The target is a bacterial protein containing a SiaC family regulatory phosphoprotein domain. Its site is helical, with basic, acidic and hydrophobic side chains, and the binder is a 76-residue minibinder.

Target sequence: MERLLIGASQKIPLVHMDADKGVIELKGRSTPEDTDKLFGPIIKWVEAYVNEAKPLTIVNFHFEYFNSSSTKALMRLINKMVALEKKDSYEIEINWLYFDEDMLEYGQDFEELSGLTFNFIESDYSNINFDLESY

Starting binder sequence: SAEEERILRELGARLDKFNDAQHKAMAAALAGLYLVLAALGDPRAIDFYENVVQLYFKKRAESRQRQRQQQRQQQQ

Structure prediction before any mutation:
């Protein structure tokens, strides 16, 4: 499958999804004016990836902030990853990076609601590389 | 639908009164509900579930904000 790469802005997170490496990454801010336009392709990509998944998939979430509509879309996305964990011989590692207590608690809520296990990693958000050319 | 909107309003009013333990119990119940809905495969039921989850996140965030504000008032 072709990778999905979207550059970050004030309203759109950086999205990097690479089936060859088994990597799914969203980082930055998610306050899109049209949530389905952003998350529709992301969710469809994951649905297709589940059929061709690598033995290990690494998922990195590193949000500064996301709005309520993004919360609904993220729950839908994360629930699609539940199907991947339930396949024989596949493993999913979910890293939830946070810089404050609010973001940690959102990650804990998603973990509990999904039944998946997250790795919570405190991170200095100011050091995130948003340079699209490095991908 | 109008009935789903009414249910969400009533649930929101009840969630406004939940403490931390009640919120965690609700999240666990929602996780179990998702497993049943996914097995049944009814897209309208799953869409409504996602609206309930969105409401849960909103009310949970509001509850945390109230707790932090109360802590600040107690320190004065």
């Amino acid at each position: 499958m072709e990778r999905l790469l979207i550059g970050a802005s004030q309203k759109i997170p950086l999205v990097h999804m690479d089936a060859d490496k088994g990597v799914i990454e969203l980082k930055g801010r998610s306050t899109p004016e049209d949530t389905d336009k952003l998350f529709g392709p992301i969710i469809k990509w994951v649905e297709a990836y589940v059929n061709e998944a690598k033995p290990l998939t690494i998922v990195n979430f590193h949000f500064e902030y996301f709005n309520s509509s993004s919360t609904k879309a993220l729950m839908r996305l994360i629930n699609k990853m539940v199907a991947l964990e339930k396949k024989d011989s596949y493993e999913i590692e979910i890293n939830w990076l946070y810089f404050d207590e609010d973001m940690l608690e959102y990650g804990q809520d998603f973990e509990e609601l999904s039944g998946l296990t997250f790795n919570f990693i405190e991170s200095d958000y100011s050091n995130i590389n948003f340079d699209l050319e490095s991908y | 639908s109008a009935e789903e909107e009414r249910i969400l309003r009533e649930l929101g009013a009840r969630l406004d009164k939940f403490n931390d333990a009640q919120h965690k119990a609700m999240a666990a119940a929602l996780a179990g509900l998702y497993l049943v809905l996914a097995a049944l495969g009814d897209p309208r039921a799953i869409d409504f579930y996602e609206n309930v989850v969105q409401l849960y996140f909103k009310k949970r965030a509001e509850s945390r904000q109230r707790q932090r504000q109360q802590q600040r008032q107690q320190q004065q």

One side of the target site presents Ser68, Thr71, Lys72, Met75, Arg76 and Asn79. The other presents acidic Glu101, Asp102, Glu105, Asp109 and Glu112 alongside Tyr106, Phe110 and Leu113. Structures and outcomes alike are computational, with a prediction rather than an assay deciding each verdict. Each design makes one mutation in the parent sequence, the best binder so far.

Problem: Binder Tyr56, in helix 3, rests against target Leu113. How would binding shift if the binder took on Y56F?

Solution: It is predicted to strengthen, and Y56F enters the parent sequence. Phe56 touches target Asp109 as well as Leu113. Dropping the hydroxyl may make the ring easier to bury.

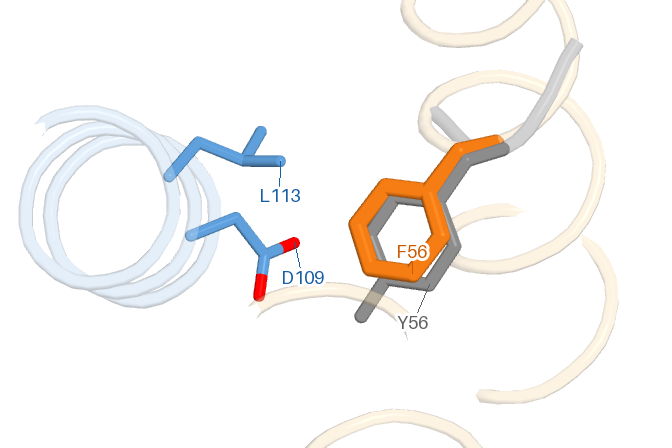
Y56F, with the old side chain in gray, the new one in orange, and target Asp109 and Leu113 in blue. These views use one predicted model apiece and draw its polar contacts as dashes; some don't hold up in repeat predictions, and the text doesn't count them.

Problem: Binder Arg68, in helix 3, forms salt bridges with target Glu101, Asp102 and Glu105. What does R68K do to affinity?

Solution: It raises predicted affinity, so R68K is carried forward. Lys68 keeps all three bridges, while binder Arg60 gains one to target Glu112 and binder Ala61 meets target Tyr106. The smaller cation may let the helix settle more favorably.

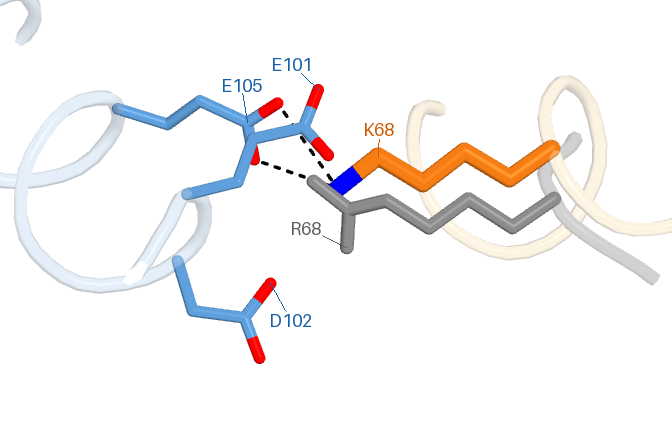
R68K beside target Glu101, Asp102 and Glu105.

Problem: Binder Glu50, in helix 3, lies against target Lys72 and pairs with target Arg76. Does E50W give tighter, looser or the same binding?

Solution: Looser, by prediction. Trp50 touches target Lys72, Met75, Arg76 and Asn79, but the salt bridge disappears, as does one between binder Asp47 and target Lys72. Broader contact apparently cannot replace complementary charge.

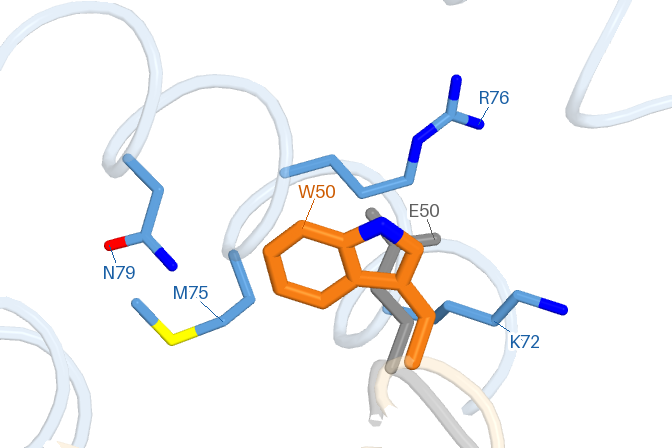
E50W beside target Lys72, Met75, Arg76 and Asn79.

Problem: Binder Phe56 leans on target Leu113. Can you order F56S without worrying about losing binding?

Solution: No, predicted binding drops sharply. Ser56 makes no lasting contact with the target, probably because it is too short and polar to cover the leucine.

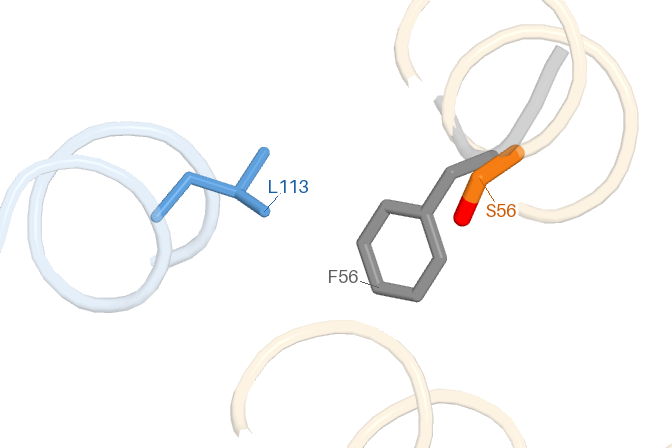
F56S beside target Leu113.

Problem: Binder Leu30, in helix 2, also contacts target Leu113. How would binding shift with L30F?

Solution: It is expected to weaken greatly. Phe30 still reaches the leucine, but binder Ala31 loses it, and binder Ala61 leaves target Tyr106. The larger ring may disturb the fit of both helices.

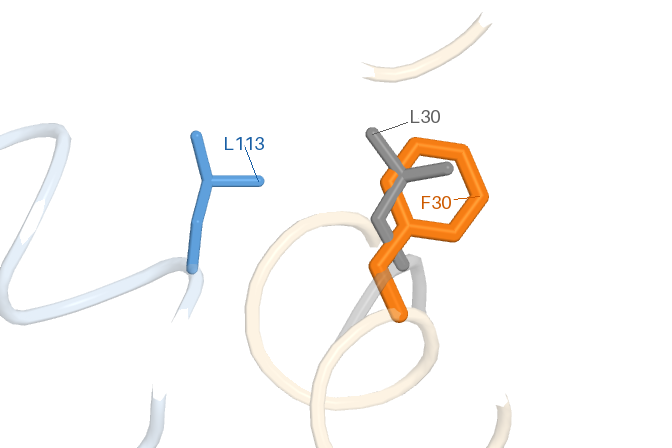
L30F beside target Leu113.

Problem: Binder Gln54, in helix 3, hydrogen-bonds to the backbone and side chain of target Ser68 and nestles against target Lys72. What does Q54S do to affinity?

Solution: It lowers predicted affinity substantially. Ser54 retains only the backbone hydrogen bond, which suggests that glutamine's reach and amide group are needed for the rest.

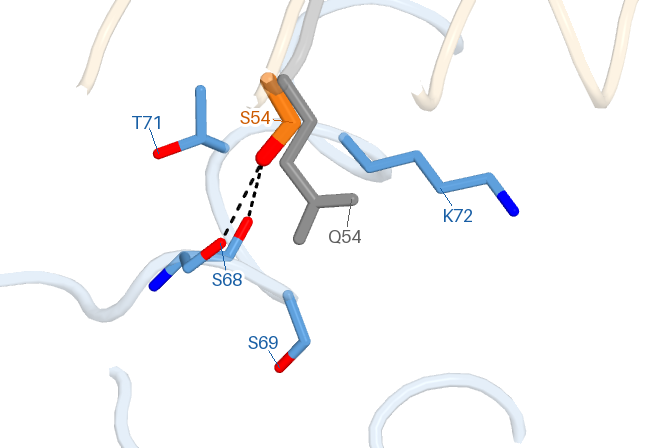
Q54S beside target Ser68, Ser69, Thr71 and Lys72.

Problem: Binder Glu50 contacts target Lys72 and forms a salt bridge with target Arg76. What is your verdict on E50N: tighter, looser or the same?

Solution: Looser, as modelled. Neutral Asn50 touches both residues without forming the bridge. Together with E50W, this points to a preference for negative charge here.

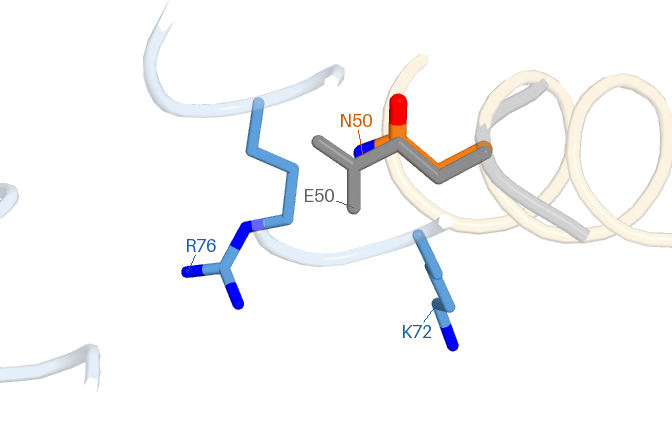
E50N beside target Lys72 and Arg76.

Problem: Binder Ala27, in helix 2, sits against target Glu112 and Leu113. Can you order A27I without risking binding?

Solution: Yes, binding is predicted to hold about steady, though the parent sequence keeps alanine. Binder Ile27, His23 and Lys24 all gain contact with target Asp109, while binder Leu30 and Val53 lose target Leu113. The gains and losses may cancel.

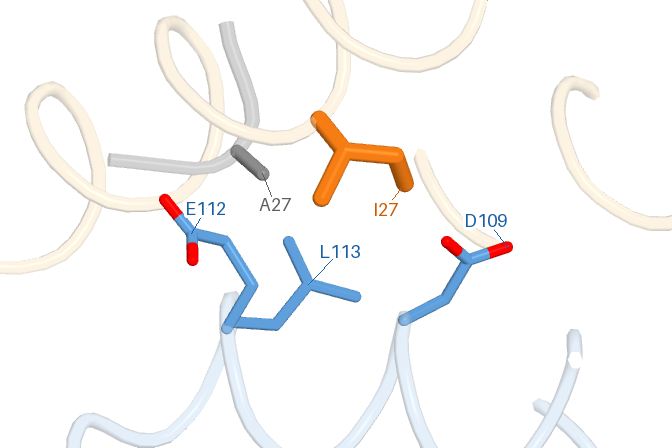
A27I beside target Asp109, Glu112 and Leu113.

Problem: Binder Lys24, in helix 2, only grazes target Glu112. How would binding shift with K24D?

Solution: It is expected to stay much the same, and the mutation is not kept. Asp24 is similarly peripheral, which probably explains why reversing the charge matters so little.

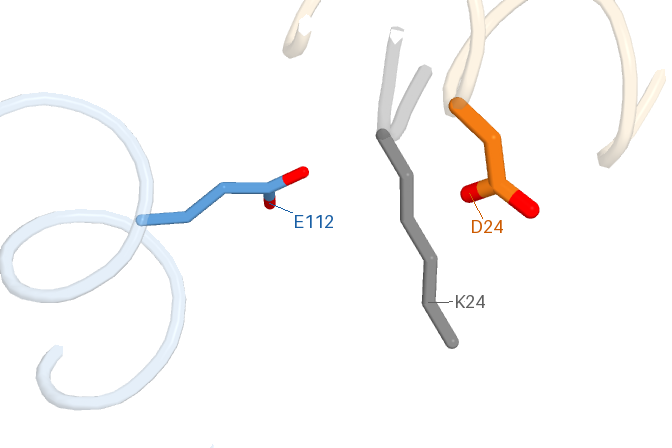
K24D beside target Glu112.

Problem: Binder Leu30 makes a hydrophobic contact with target Leu113. What does L30N do to affinity?

Solution: It lowers computed affinity steeply. Asn30 scarcely reaches the leucine, and binder Ala31 and Val53 lose it, although new contacts form with target Lys80 and Val82. Given L30F, this position seems to need both nonpolar character and suitable size.

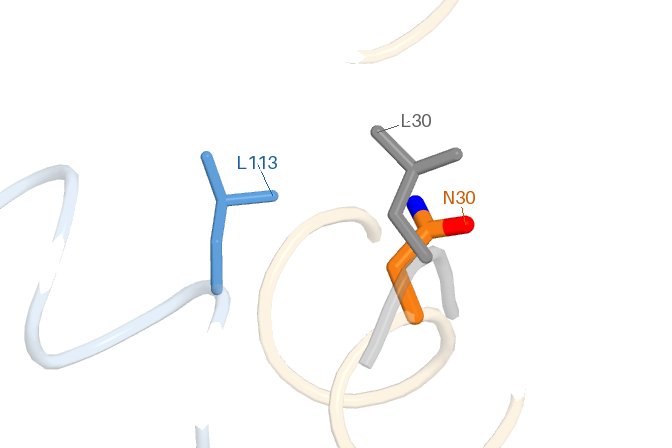
L30N beside target Leu113.

Problem: Binder Leu35, in helix 2, just brushes target Val82 and Lys86. Is binding tighter, looser or the same with L35Q?

Solution: About the same, by prediction, so the parent sequence stands. Gln35 has no persistent target contact, and the leucine probably contributes little to begin with.

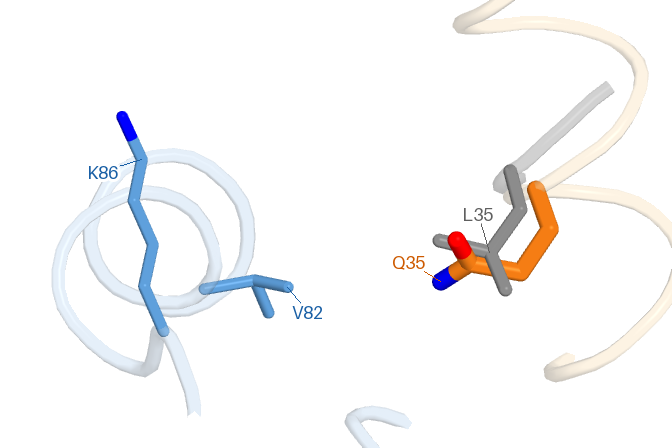
L35Q beside target Val82 and Lys86.

Problem: Binder Phe57, in helix 3, sits among target Thr71, Tyr106, Asp109, Phe110 and Leu113. Can you order F57L without worrying about losing binding?

Solution: Yes, binding is predicted to improve, and F57L joins the parent sequence. Leu57 keeps only target Asp109, Phe110 and Leu113. The contacts do not explain the gain, though a smaller hydrophobic side chain may fit with less strain.

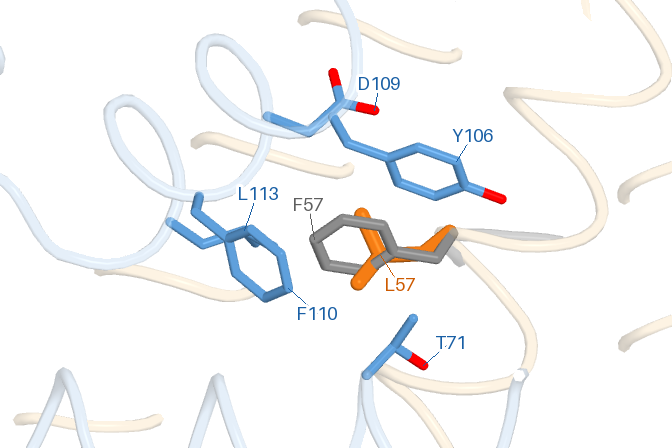
F57L beside target Thr71, Tyr106, Asp109, Phe110 and Leu113.

Problem: Binder Lys68 pairs with target Glu101, Asp102 and Glu105. How would binding shift with K68W?

Solution: It is predicted to weaken greatly. Trp68 merely skims target Glu101. Losing the cation at this acidic cluster probably outweighs a new bridge from binder Arg64 to target Glu105.

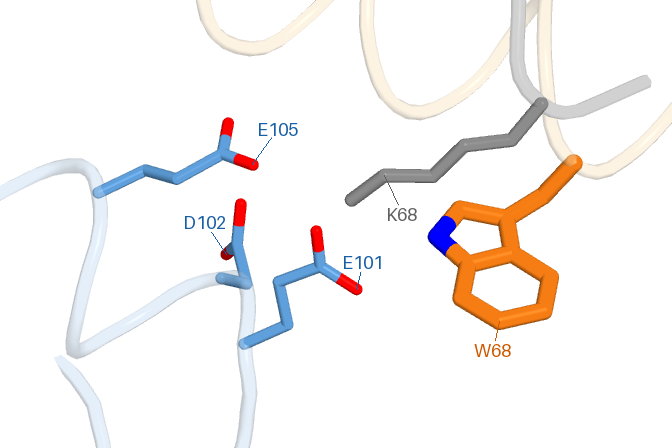
K68W beside target Glu101, Asp102 and Glu105.

Problem: Binder Gln54 hydrogen-bonds to target Ser68 and touches target Lys72. What does Q54Y do to affinity?

Solution: It lowers modelled affinity sharply. Tyr54 lies against target Ser68, Thr71 and Lys72 without the hydrogen bonds, and binder Leu57 loses target Phe110. As with Q54S, the loss of well-placed polar bonds is a likely cause.

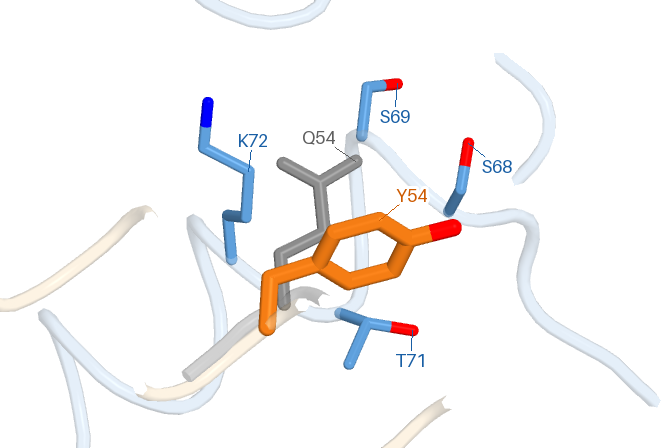
Q54Y beside target Ser68, Ser69, Thr71 and Lys72.

Problem: Binder Val53, in helix 3, rests on target Met75. What is your verdict on V53W: tighter, looser or the same?

Solution: Far looser, as computed. Trp53 adds target Asn79 and Leu113, but binder Gln54 loses its packing against target Ser68, as does binder Arg60 against target Asp109. The bulky ring may push the helix out of position.

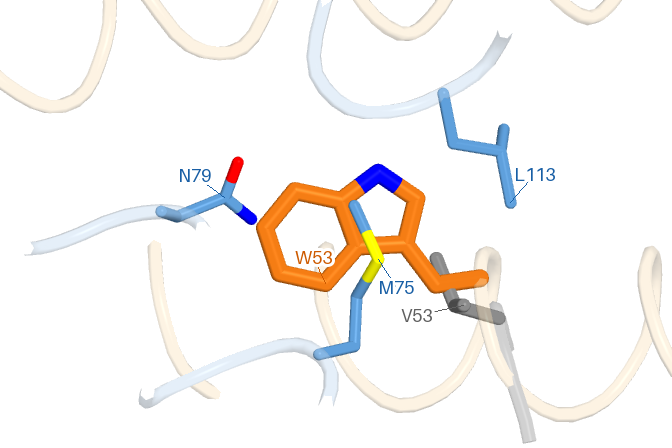
V53W beside target Met75, Asn79 and Leu113.

Problem: Binder Ala61, in helix 3, touches target Tyr106. Can you order A61L without risking binding?

Solution: No, binding is expected to drop. Leu61 still meets the tyrosine, and binder Leu57 gains target Thr71, so the contacts offer no clear explanation. Space here may favor a small side chain.

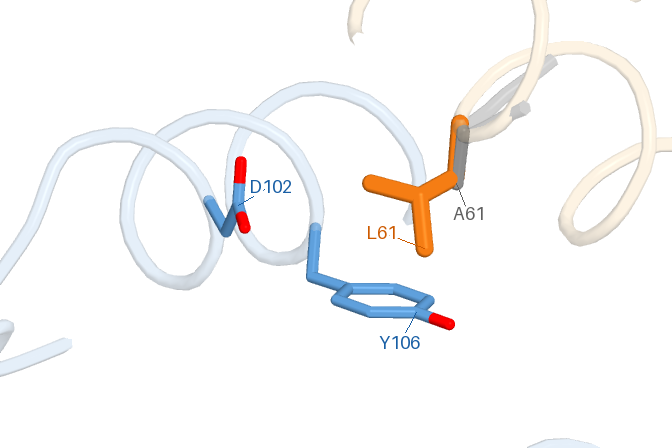
A61L beside target Asp102 and Tyr106.

The best design combines Y56F, F57L and R68K. It is predicted to bind far better than the starting design, and its interface is modelled with confidence.

Final binder sequence: SAEEERILRELGARLDKFNDAQHKAMAAALAGLYLVLAALGDPRAIDFYENVVQLFLKKRAESRQRQKQQQRQQQQ

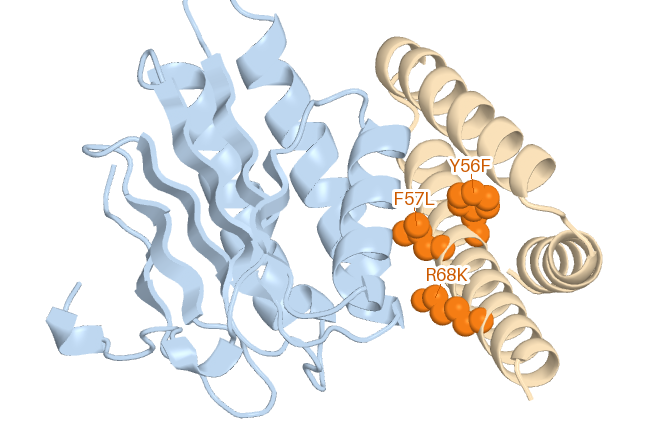
The final complex, with the target in pale blue, the binder in pale orange and the mutated side chains as orange spheres.

The predictions favor an interface carried by binder helix 3, with support from helix 2. Around target Leu113, they prefer leucine at binder positions 30 and 57 and phenylalanine at 56. Compact binder Val53 and Ala61 suit target Met75 and Tyr106, respectively.

Among the polar positions, they favor binder Gln54 for hydrogen bonds to target Ser68, and binder Lys68 for the target's acidic cluster. Binder Glu50 is preferred beside target Lys72 and Arg76, although its salt bridge is absent from the final model.

Binder positions 24, 27 and 35 tolerate the mutations tried. The predictions argue against extra bulk at 30, 53, 54 or 61, small polar replacements at 30, 54 or 56, and removing the charge at 50 or 68.